# A nanobody against the UPF0367 protein ssl1972

The starting design is a 115-residue nanobody that sits across a helix and the neighbouring strands of the bacterial UPF0367 protein ssl1972.

Target sequence: MISIDLTLKYSPMPVSVQRKEKDGAEALYQTIVTAMQGDRPQVLELTCEKQTEKKVAIMSDQISAVIVSEKDGAASAGKVPGFAALGQIVNQG

Starting binder: QLQLVESGGGLVQAGGSMRLSCAASRNIEFFEMGWHRQAPGKQRELVAKIHLGTTYYADSVKGRFTISRDNTKNTVYLQMNSLKVEDTAVYYCAALDYLTSPYYWGQGTQVTVSS

Here is the predicted structure of the unmutated complex.
């Protein structure tokens, strides 16, 4: 599964949808990027191939970042790179 | 609920040119638009597609066919030059919405190339 994660300008909650195939995920990524570059805000209605009942509608001008990652799903489940490295602050006093 | 209507097909002599049109019922700016064809007794094959300005052509038509679109008219075109008898087929317009993953097809238009 490939995850496409969207961050929003006014919300810390990321939005995520998934795709089964790399080509479909890349095409989706390019579609979102093109919409973000457009002159007018547009409603982007997204669905997810893993959670087939999930529906997402986002204004194209509200997206701050789009991230494509090829994961088995576990990495997108909240794994935060570098937190293990930063967790040593408590021990060092 | 995207409707696609093809037009422009007909009879043409080998070496001739023809332009197919596909009118969409709504904005297709973010869709992957394509032309497929099916000759008698053969499987439907991709001829050309366009997504966000990036084009693809099957080897059998490269250099002879050009896909283009006019987003203000919600229309996709296939310019077919140097036509061969082998290009005889029903040509179908197709659209893929990568945001929601549905695929849409037109009814097809016949192109017949006579020698």
């Amino acid at each position: 599964m490939i995850s496409i994660d969207l961050t929003l300008k006014y919300s810390p909650m990321p939005v995520s949808v998934q795709r089964k195939e790399k080509d479909g995920a890349e095409a989706l990524y390019q579609t979102i990027v093109t919409a973000m570059q457009g002159d007018r805000p547009q409603v982007l209605e997204l669905t997810c191939e893993k959670q087939t009942e999930k529906k997402v509608a986002i204004m194209s001008d509200q997206i701050s970042a789009v991230i494509v990652s090829e994961k088995d799903g576990a990495a997108s489940a909240g794994k935060v790179p570098g937190f293990a490295a930063l967790g040593q602050i408590v021990n060092q006093g | 609920q995207l409707q696609l209507v093809e037009s422009g097909g007909g009879l043409v002599q080998a070496g001739g040119s023809m332009r197919l049109s596909c009118a969409a019922s709504r904005n297709i700016e973010f869709f992957e638009m394509g032309w497929h064809r099916q000759a008698p007794g053969k499987q439907r094959e991709l001829v050309a597609k366009i997504h966000l300005g990036t084009t693809y052509y099957a080897d059998s038509v490269k250099g002879r066919f050009t896909i283009s679109r006019d987003n203000t008219k919600n229309t996709v075109y296939l310019q077919m030059n140097s036509l061969k008898v082998e290009d005889t087929a029903v040509y179908y317009c197709a659209a893929l919405d990568y945001l929601t993953s549905p695929y849409y097809w037109g009814q097809g238009t016949q192109v017949t190339v006579s020698s």

Numbering runs sequentially along each chain, not by an antibody scheme. All structures and binding outcomes here are computed by a model, not measured.

Binder F30 in CDR1 and H51 and L52 in CDR2 lie along the target helix, where H51 hydrogen-bonds to T31. In CDR3, Y98 rests on the same helix, L99 reaches between helix and strand, and T100 and S101 meet target T47 and E49, respectively. Each candidate changes binder residues in the reference, the best design so far, and is compared with it.

## The helix face and the CDR3 edge

L52I alters a leucine that rests on target Q30 and T34. On a quick pass, it seems to hurt predicted binding. No reliable pose emerges, so the idea that isoleucine's branch near the backbone fits the helix poorly is only a guess.

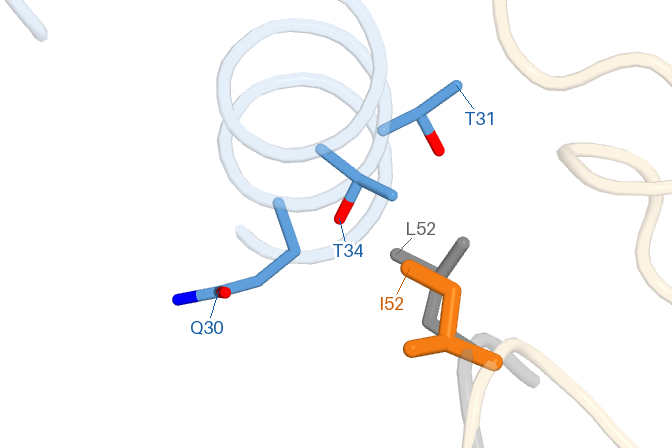
L52I beside target Q30, T31 and T34, with the old side chain gray, the new one orange and target residues blue. Each close-up shows one of several predicted models, with close polar atoms joined by dashes; some don't hold up in repeat predictions, and the text doesn't count them.

F30L and S101L come together, replacing a ring that touches target T31, T34, A35 and Q42 and a serine that hydrogen-bonds to E49. This binder is predicted to outbind the reference by a wide margin and takes its place. L30 keeps T31 and T34, L101 lies against target R19 and E49, and binder T100 gains contact with E45. Leucine may usefully cover the carbon stems of R19 and E49, though this candidate cannot divide the credit.

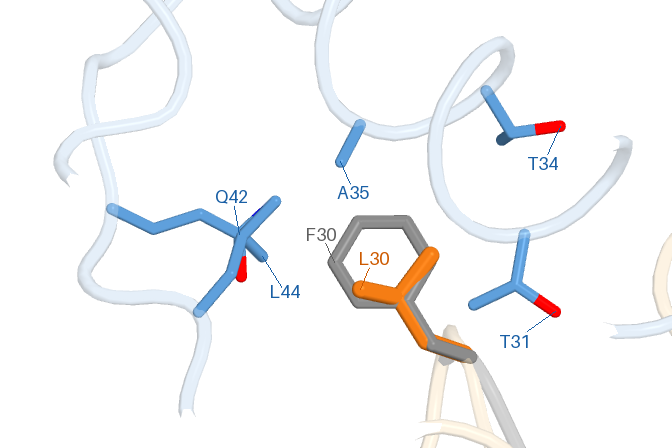
F30L among target T31, T34, A35, Q42 and L44.

## The pocket and its flanks

L99N replaces a leucine nestled among target L28, T31, L44 and L46, with backbone hydrogen bonds to R19 and T47. The modelled outcome is a greatly destabilized complex. The binder cannot be placed with confidence, but a polar amide probably gains too little in this largely hydrophobic pocket to repay losing its water.

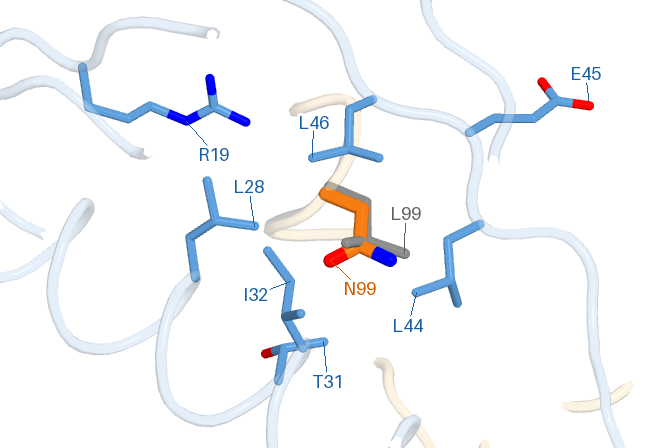
L99N laid onto the earlier pose, near target R19, L28, T31, L44 and L46.

L101E puts an acid where leucine touches target R19 and E49. Relative to the reference, it weakens the predicted association. Glutamate keeps both contacts and forms a salt bridge with R19, but also approaches the negative E49. That repulsion may outweigh the bridge.

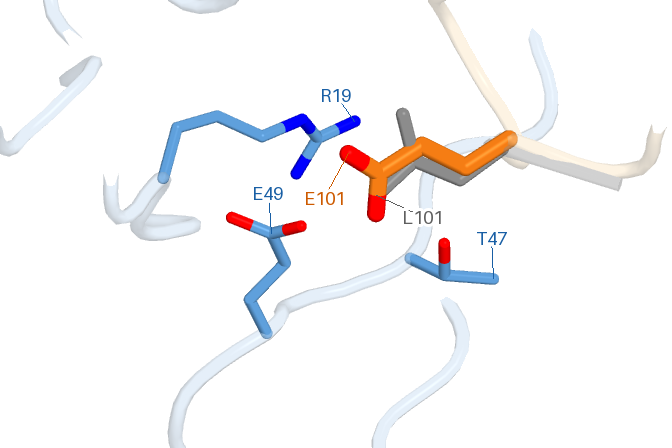
L101E with target R19, T47 and E49.

L30Y places a phenol ring where leucine meets target T31 and T34. At a glance, it seems to hurt predicted binding badly. There is no dependable pose to inspect, although the site may have too little room for the ring and its hydroxyl.

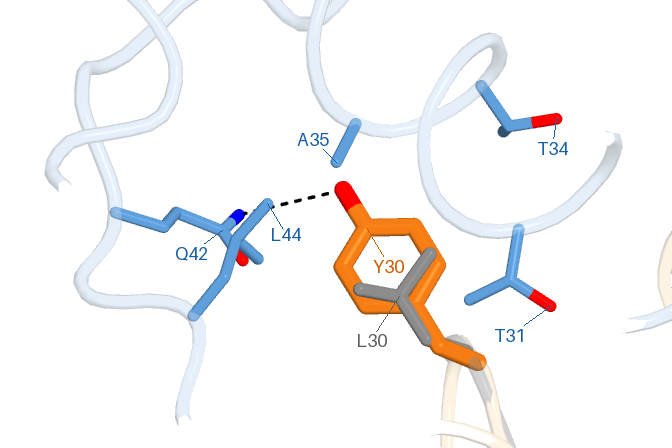
L30Y near target T31, T34, A35, Q42 and L44.

L101I swaps the leucine against target R19 and E49 for its isomer. This binder is expected to underperform the reference. Isoleucine touches the same residues, so the contacts leave the loss unexplained; side-chain shape may matter as well as hydrophobicity.

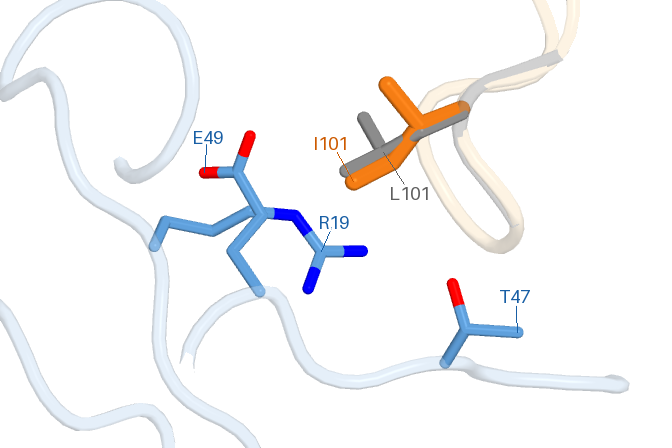
L101I alongside target R19, T47 and E49.

## Along the CDR3 loop

L96H changes a CDR3 residue with no lasting target contact. The computed outcome is a more stable complex, and the candidate becomes the reference. Histidine makes no lasting contact either, so the benefit may be indirect, perhaps through the shape of the loop.

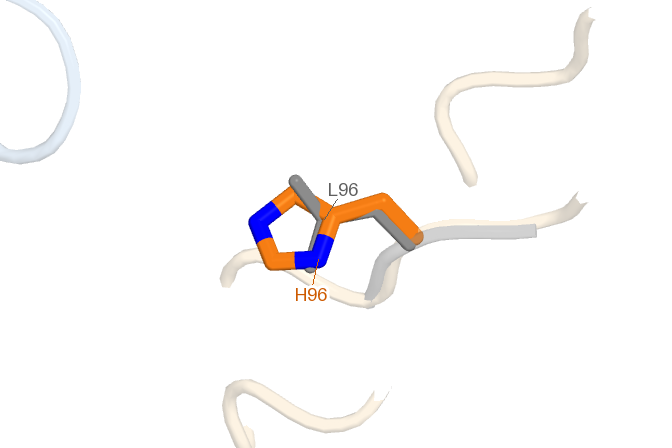
L96H, with no target residue near enough to draw.

P102G replaces a proline that also lacks a regular partner on the target. Relative to the reference, it strengthens the predicted association and is carried forward. Glycine stays out of steady contact, but binder Y98 now reaches target L28, while binder T100 stops packing against T47. A freer backbone may let CDR3 settle more comfortably.

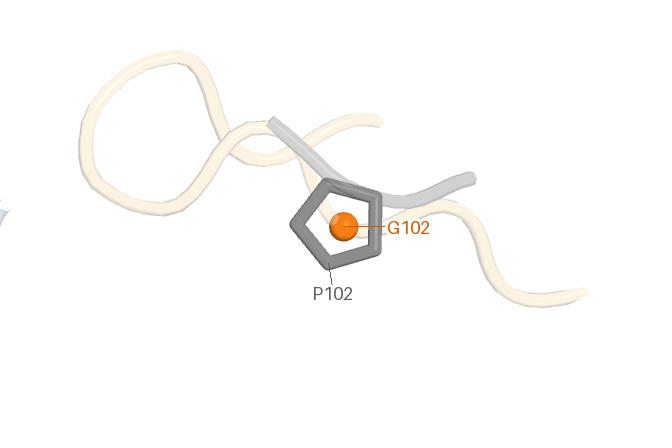
P102G, with no target residue within drawing range.

Y98L is paired with L101E. The tyrosine covers target G24, A27 and L28 and has a backbone hydrogen bond to R19, while the leucine touches R19 and E49. On first look, the pair seems to hurt modelled binding severely. L98 keeps the bond but packs only against A27, and E101 again sits between opposite charges. Binder L99 loses target L28, and T100 regains its packing on T47. E101 is unfavourable alone, and thinner helix coverage probably adds to the cost.

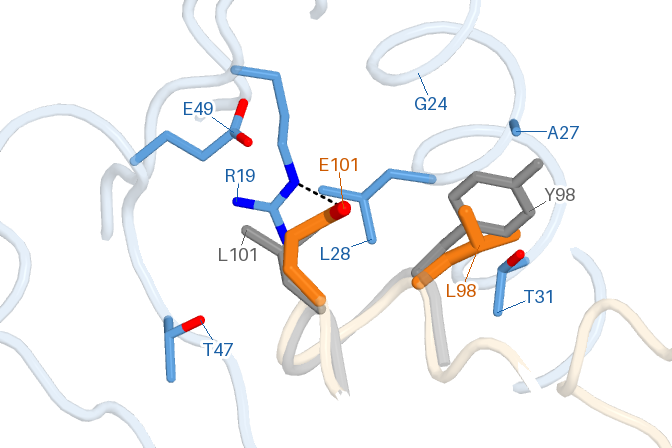
Y98L and L101E with target R19, G24, A27, L28 and E49.

## CDR1, CDR2 and the periphery

G53T and T54R alter CDR2 residues that have no consistent target contact. The resulting binder roughly matches the reference in predicted binding and is not kept. T53 finds no steady partner, R54 only grazes target Q30, and binder Y98 loses L28. These positions seem too peripheral to add much.

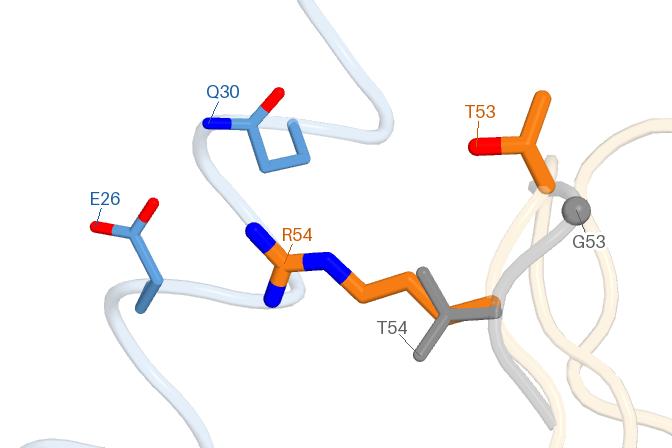
G53T and T54R near target E26 and Q30.

L30F restores the starting residue where leucine now touches target T31, T34 and A35. The predicted outcome is a destabilized complex. The ring adds Q42, but binder Y98 loses target L28 and binder L99 loses L44. Together with L30Y, this suggests that bulk here disturbs how the binder sits, and it supports a benefit from leucine in its own right.

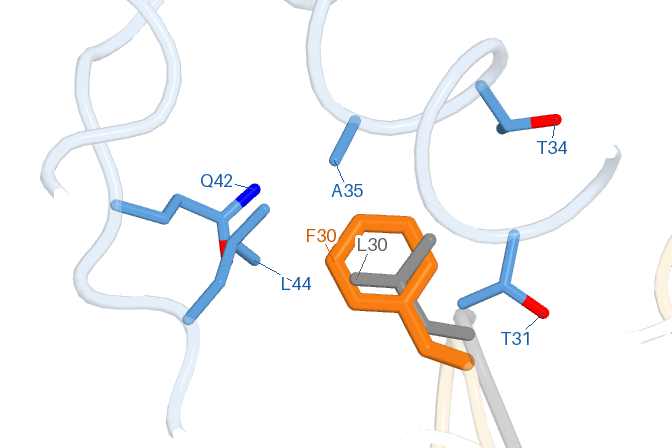
L30F against target T31, T34, A35, Q42 and L44.

F31L and Y103S remove aromatic rings from CDR1 and CDR3, neither in steady contact with the target. Relative to the reference, they strengthen the computed association, and both are kept. The new residues make no steady contact either, so the interface does not explain the gain, and neither change can be credited alone.

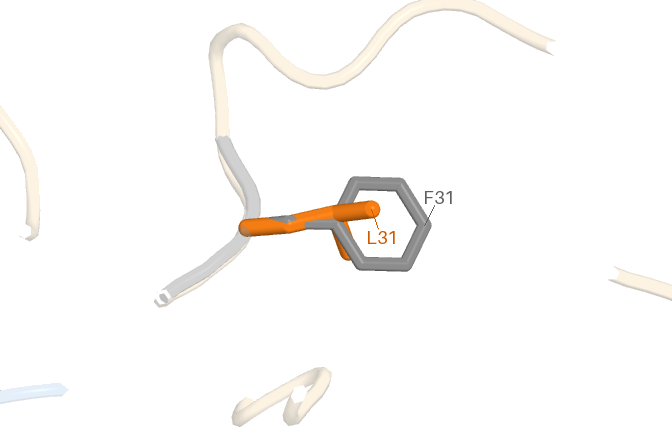
F31L, with no target residue close enough to show.

## The helix around target G24 and A27

Y98W enlarges the ring lying on target G24, A27 and L28. On a quick pass, it seems about neutral for predicted binding, and tyrosine stays. Tryptophan loses L28 but keeps G24, A27 and the backbone bond to R19, suggesting that either flat ring covers this patch adequately.

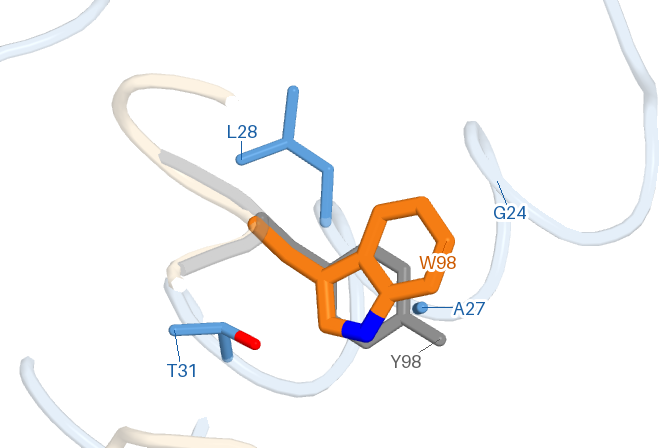
Y98W over target G24, A27, L28 and T31.

H51M comes with Y98L. The histidine touches target A27 and hydrogen-bonds to T31, next to the tyrosine's G24, A27 and L28 patch. This binder is predicted to fall far short of the reference. Its pose is uncertain. Losing both a polar anchor and a ring could loosen its hold on the helix, but their shares cannot be separated.

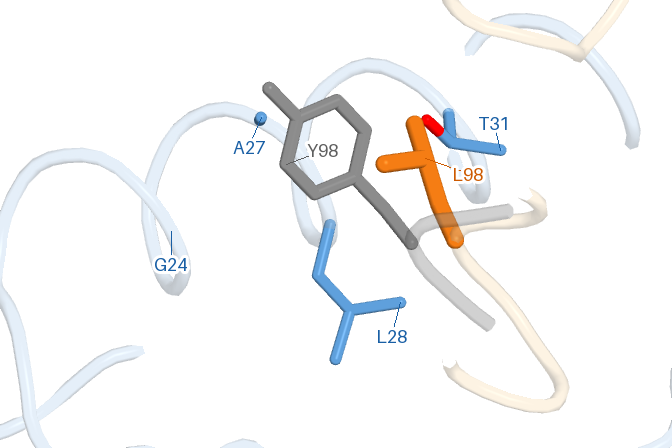
Y98L laid onto the earlier pose, with target G24, A27, L28 and T31.

Y98K puts a flexible, charged chain in place of the ring on target G24, A27 and L28. The modelled outcome is a less stable complex. Lysine retains only A27 and the backbone bond to R19, and binder L99 loses target L46. Because G24 has no side chain, it leaves a shallow surface that probably suits a broad ring better.

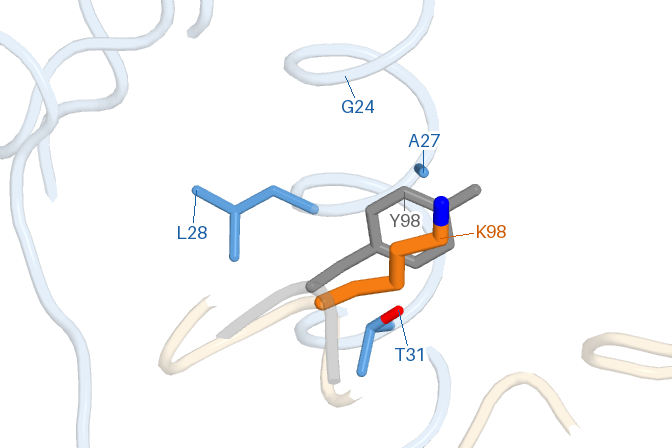
Y98K beside target G24, A27, L28 and T31.

Y98L and G102P replace that same ring and a glycine with no regular target contact. Relative to the reference, they sharply weaken the predicted association. L98 keeps A27 and the R19 bond but loses G24 and L28, while P102 has no steady partner. Reduced coverage and a stiffer loop may both contribute.

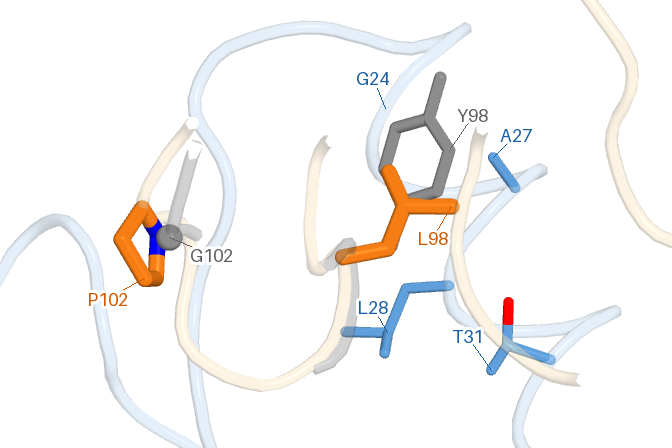
Y98L and G102P with target G24, A27, L28 and T31.

## The strand edge and the pocket

L101Y brings an aromatic ring to the leucine's place against target R19 and E49. At a glance, it seems to hurt computed binding. Tyrosine touches the same pair, so the contacts offer no clear cause; as with isoleucine, its shape may fit less well.

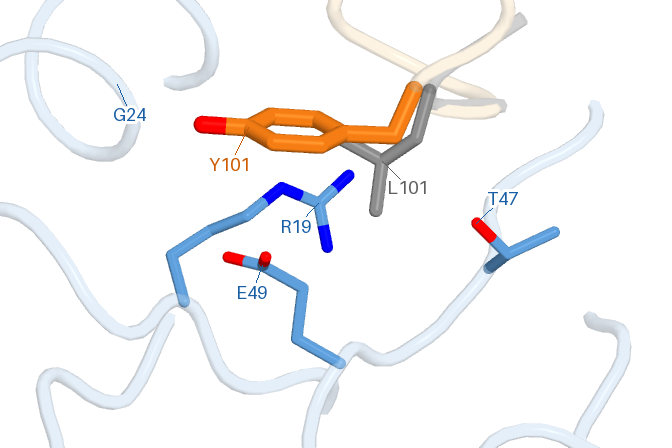
L101Y near target R19, G24, T47 and E49.

T100S removes a methyl group from a residue that touches target E45 and has a backbone hydrogen bond to T47. This binder is predicted to roughly match the reference, so threonine stays. Serine keeps the T47 bond and trades packing on E45 for a hydrogen bond between the two backbones. The main chain probably does most of the work here.

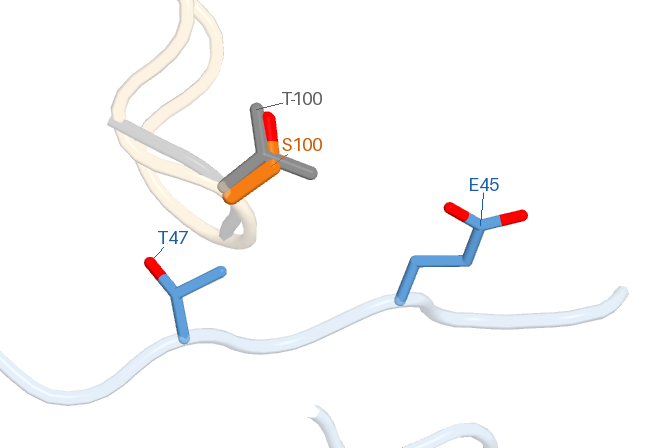
T100S next to target E45 and T47.

L99W puts a large ring system where leucine fits among target L28, T31, L44 and L46. The computed outcome is a greatly destabilized complex. Tryptophan keeps those neighbours and the backbone bonds, reaches I32 and E45, and hydrogen-bonds to T31. However, the pose shifts: binder H51 loses its hydrogen bond to T31, which it and L52 now pack against, and binder L30 loses A35. The pocket seems to accept this bulk only at the expense of the surrounding fit.

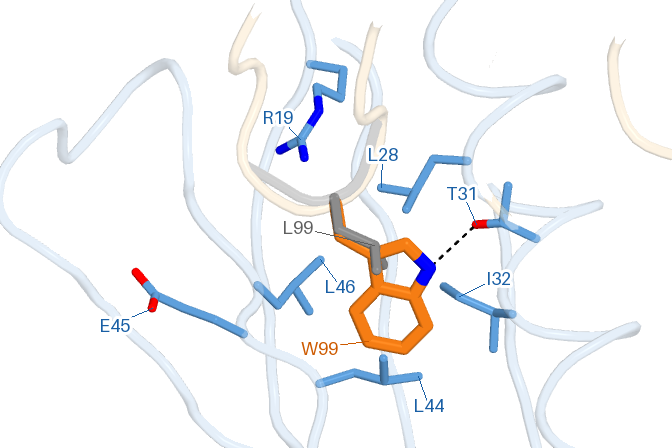
L99W with the old binder laid onto the new pose, among target L28, T31, I32, L44, E45 and L46.

## The whole interface

The best design carries F30L, F31L, L96H, S101L, P102G and Y103S. Its interface is modelled with confidence, and it is predicted to bind far better than the starting design.

Final binder: QLQLVESGGGLVQAGGSMRLSCAASRNIELLEMGWHRQAPGKQRELVAKIHLGTTYYADSVKGRFTISRDNTKNTVYLQMNSLKVEDTAVYYCAAHDYLTLGSYWGQGTQVTVSS

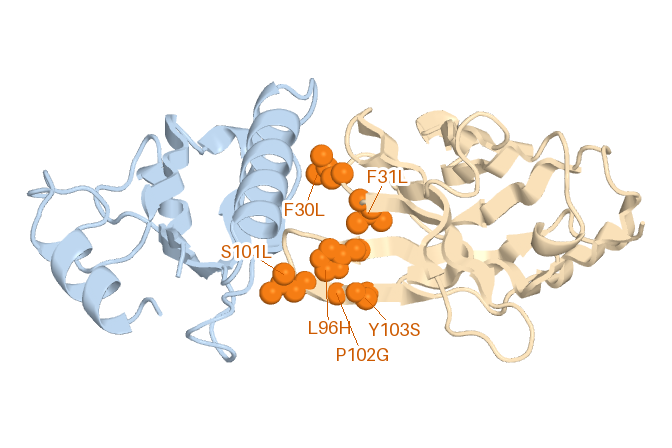
The final complex, with the target pale blue, the binder pale orange and side chains that differ from the start as orange spheres.

The predictions favour a CDR3 that bonds through the backbone to target R19 and T47 and fills the L28, T31, L44 and L46 pocket with leucine at 99. Around it, they favour tyrosine or tryptophan at 98 over target G24 and A27, threonine or serine at 100, and leucine at 101 across R19 and E49. Along the helix, the preferred binder has leucines at 30 and 52 and keeps H51 bonded to target T31, although H51 is never changed alone. Away from direct contact, binder H96, G102 and the L31 and S103 pair are also favoured.

The predictions argue against a polar or oversized residue at 99, aromatic rings at 30, losing the ring at 98, isoleucine at 52, and glutamate, isoleucine or tyrosine at 101. On this target, a side chain that suits the existing pose is expected to do more than one that simply adds contacts.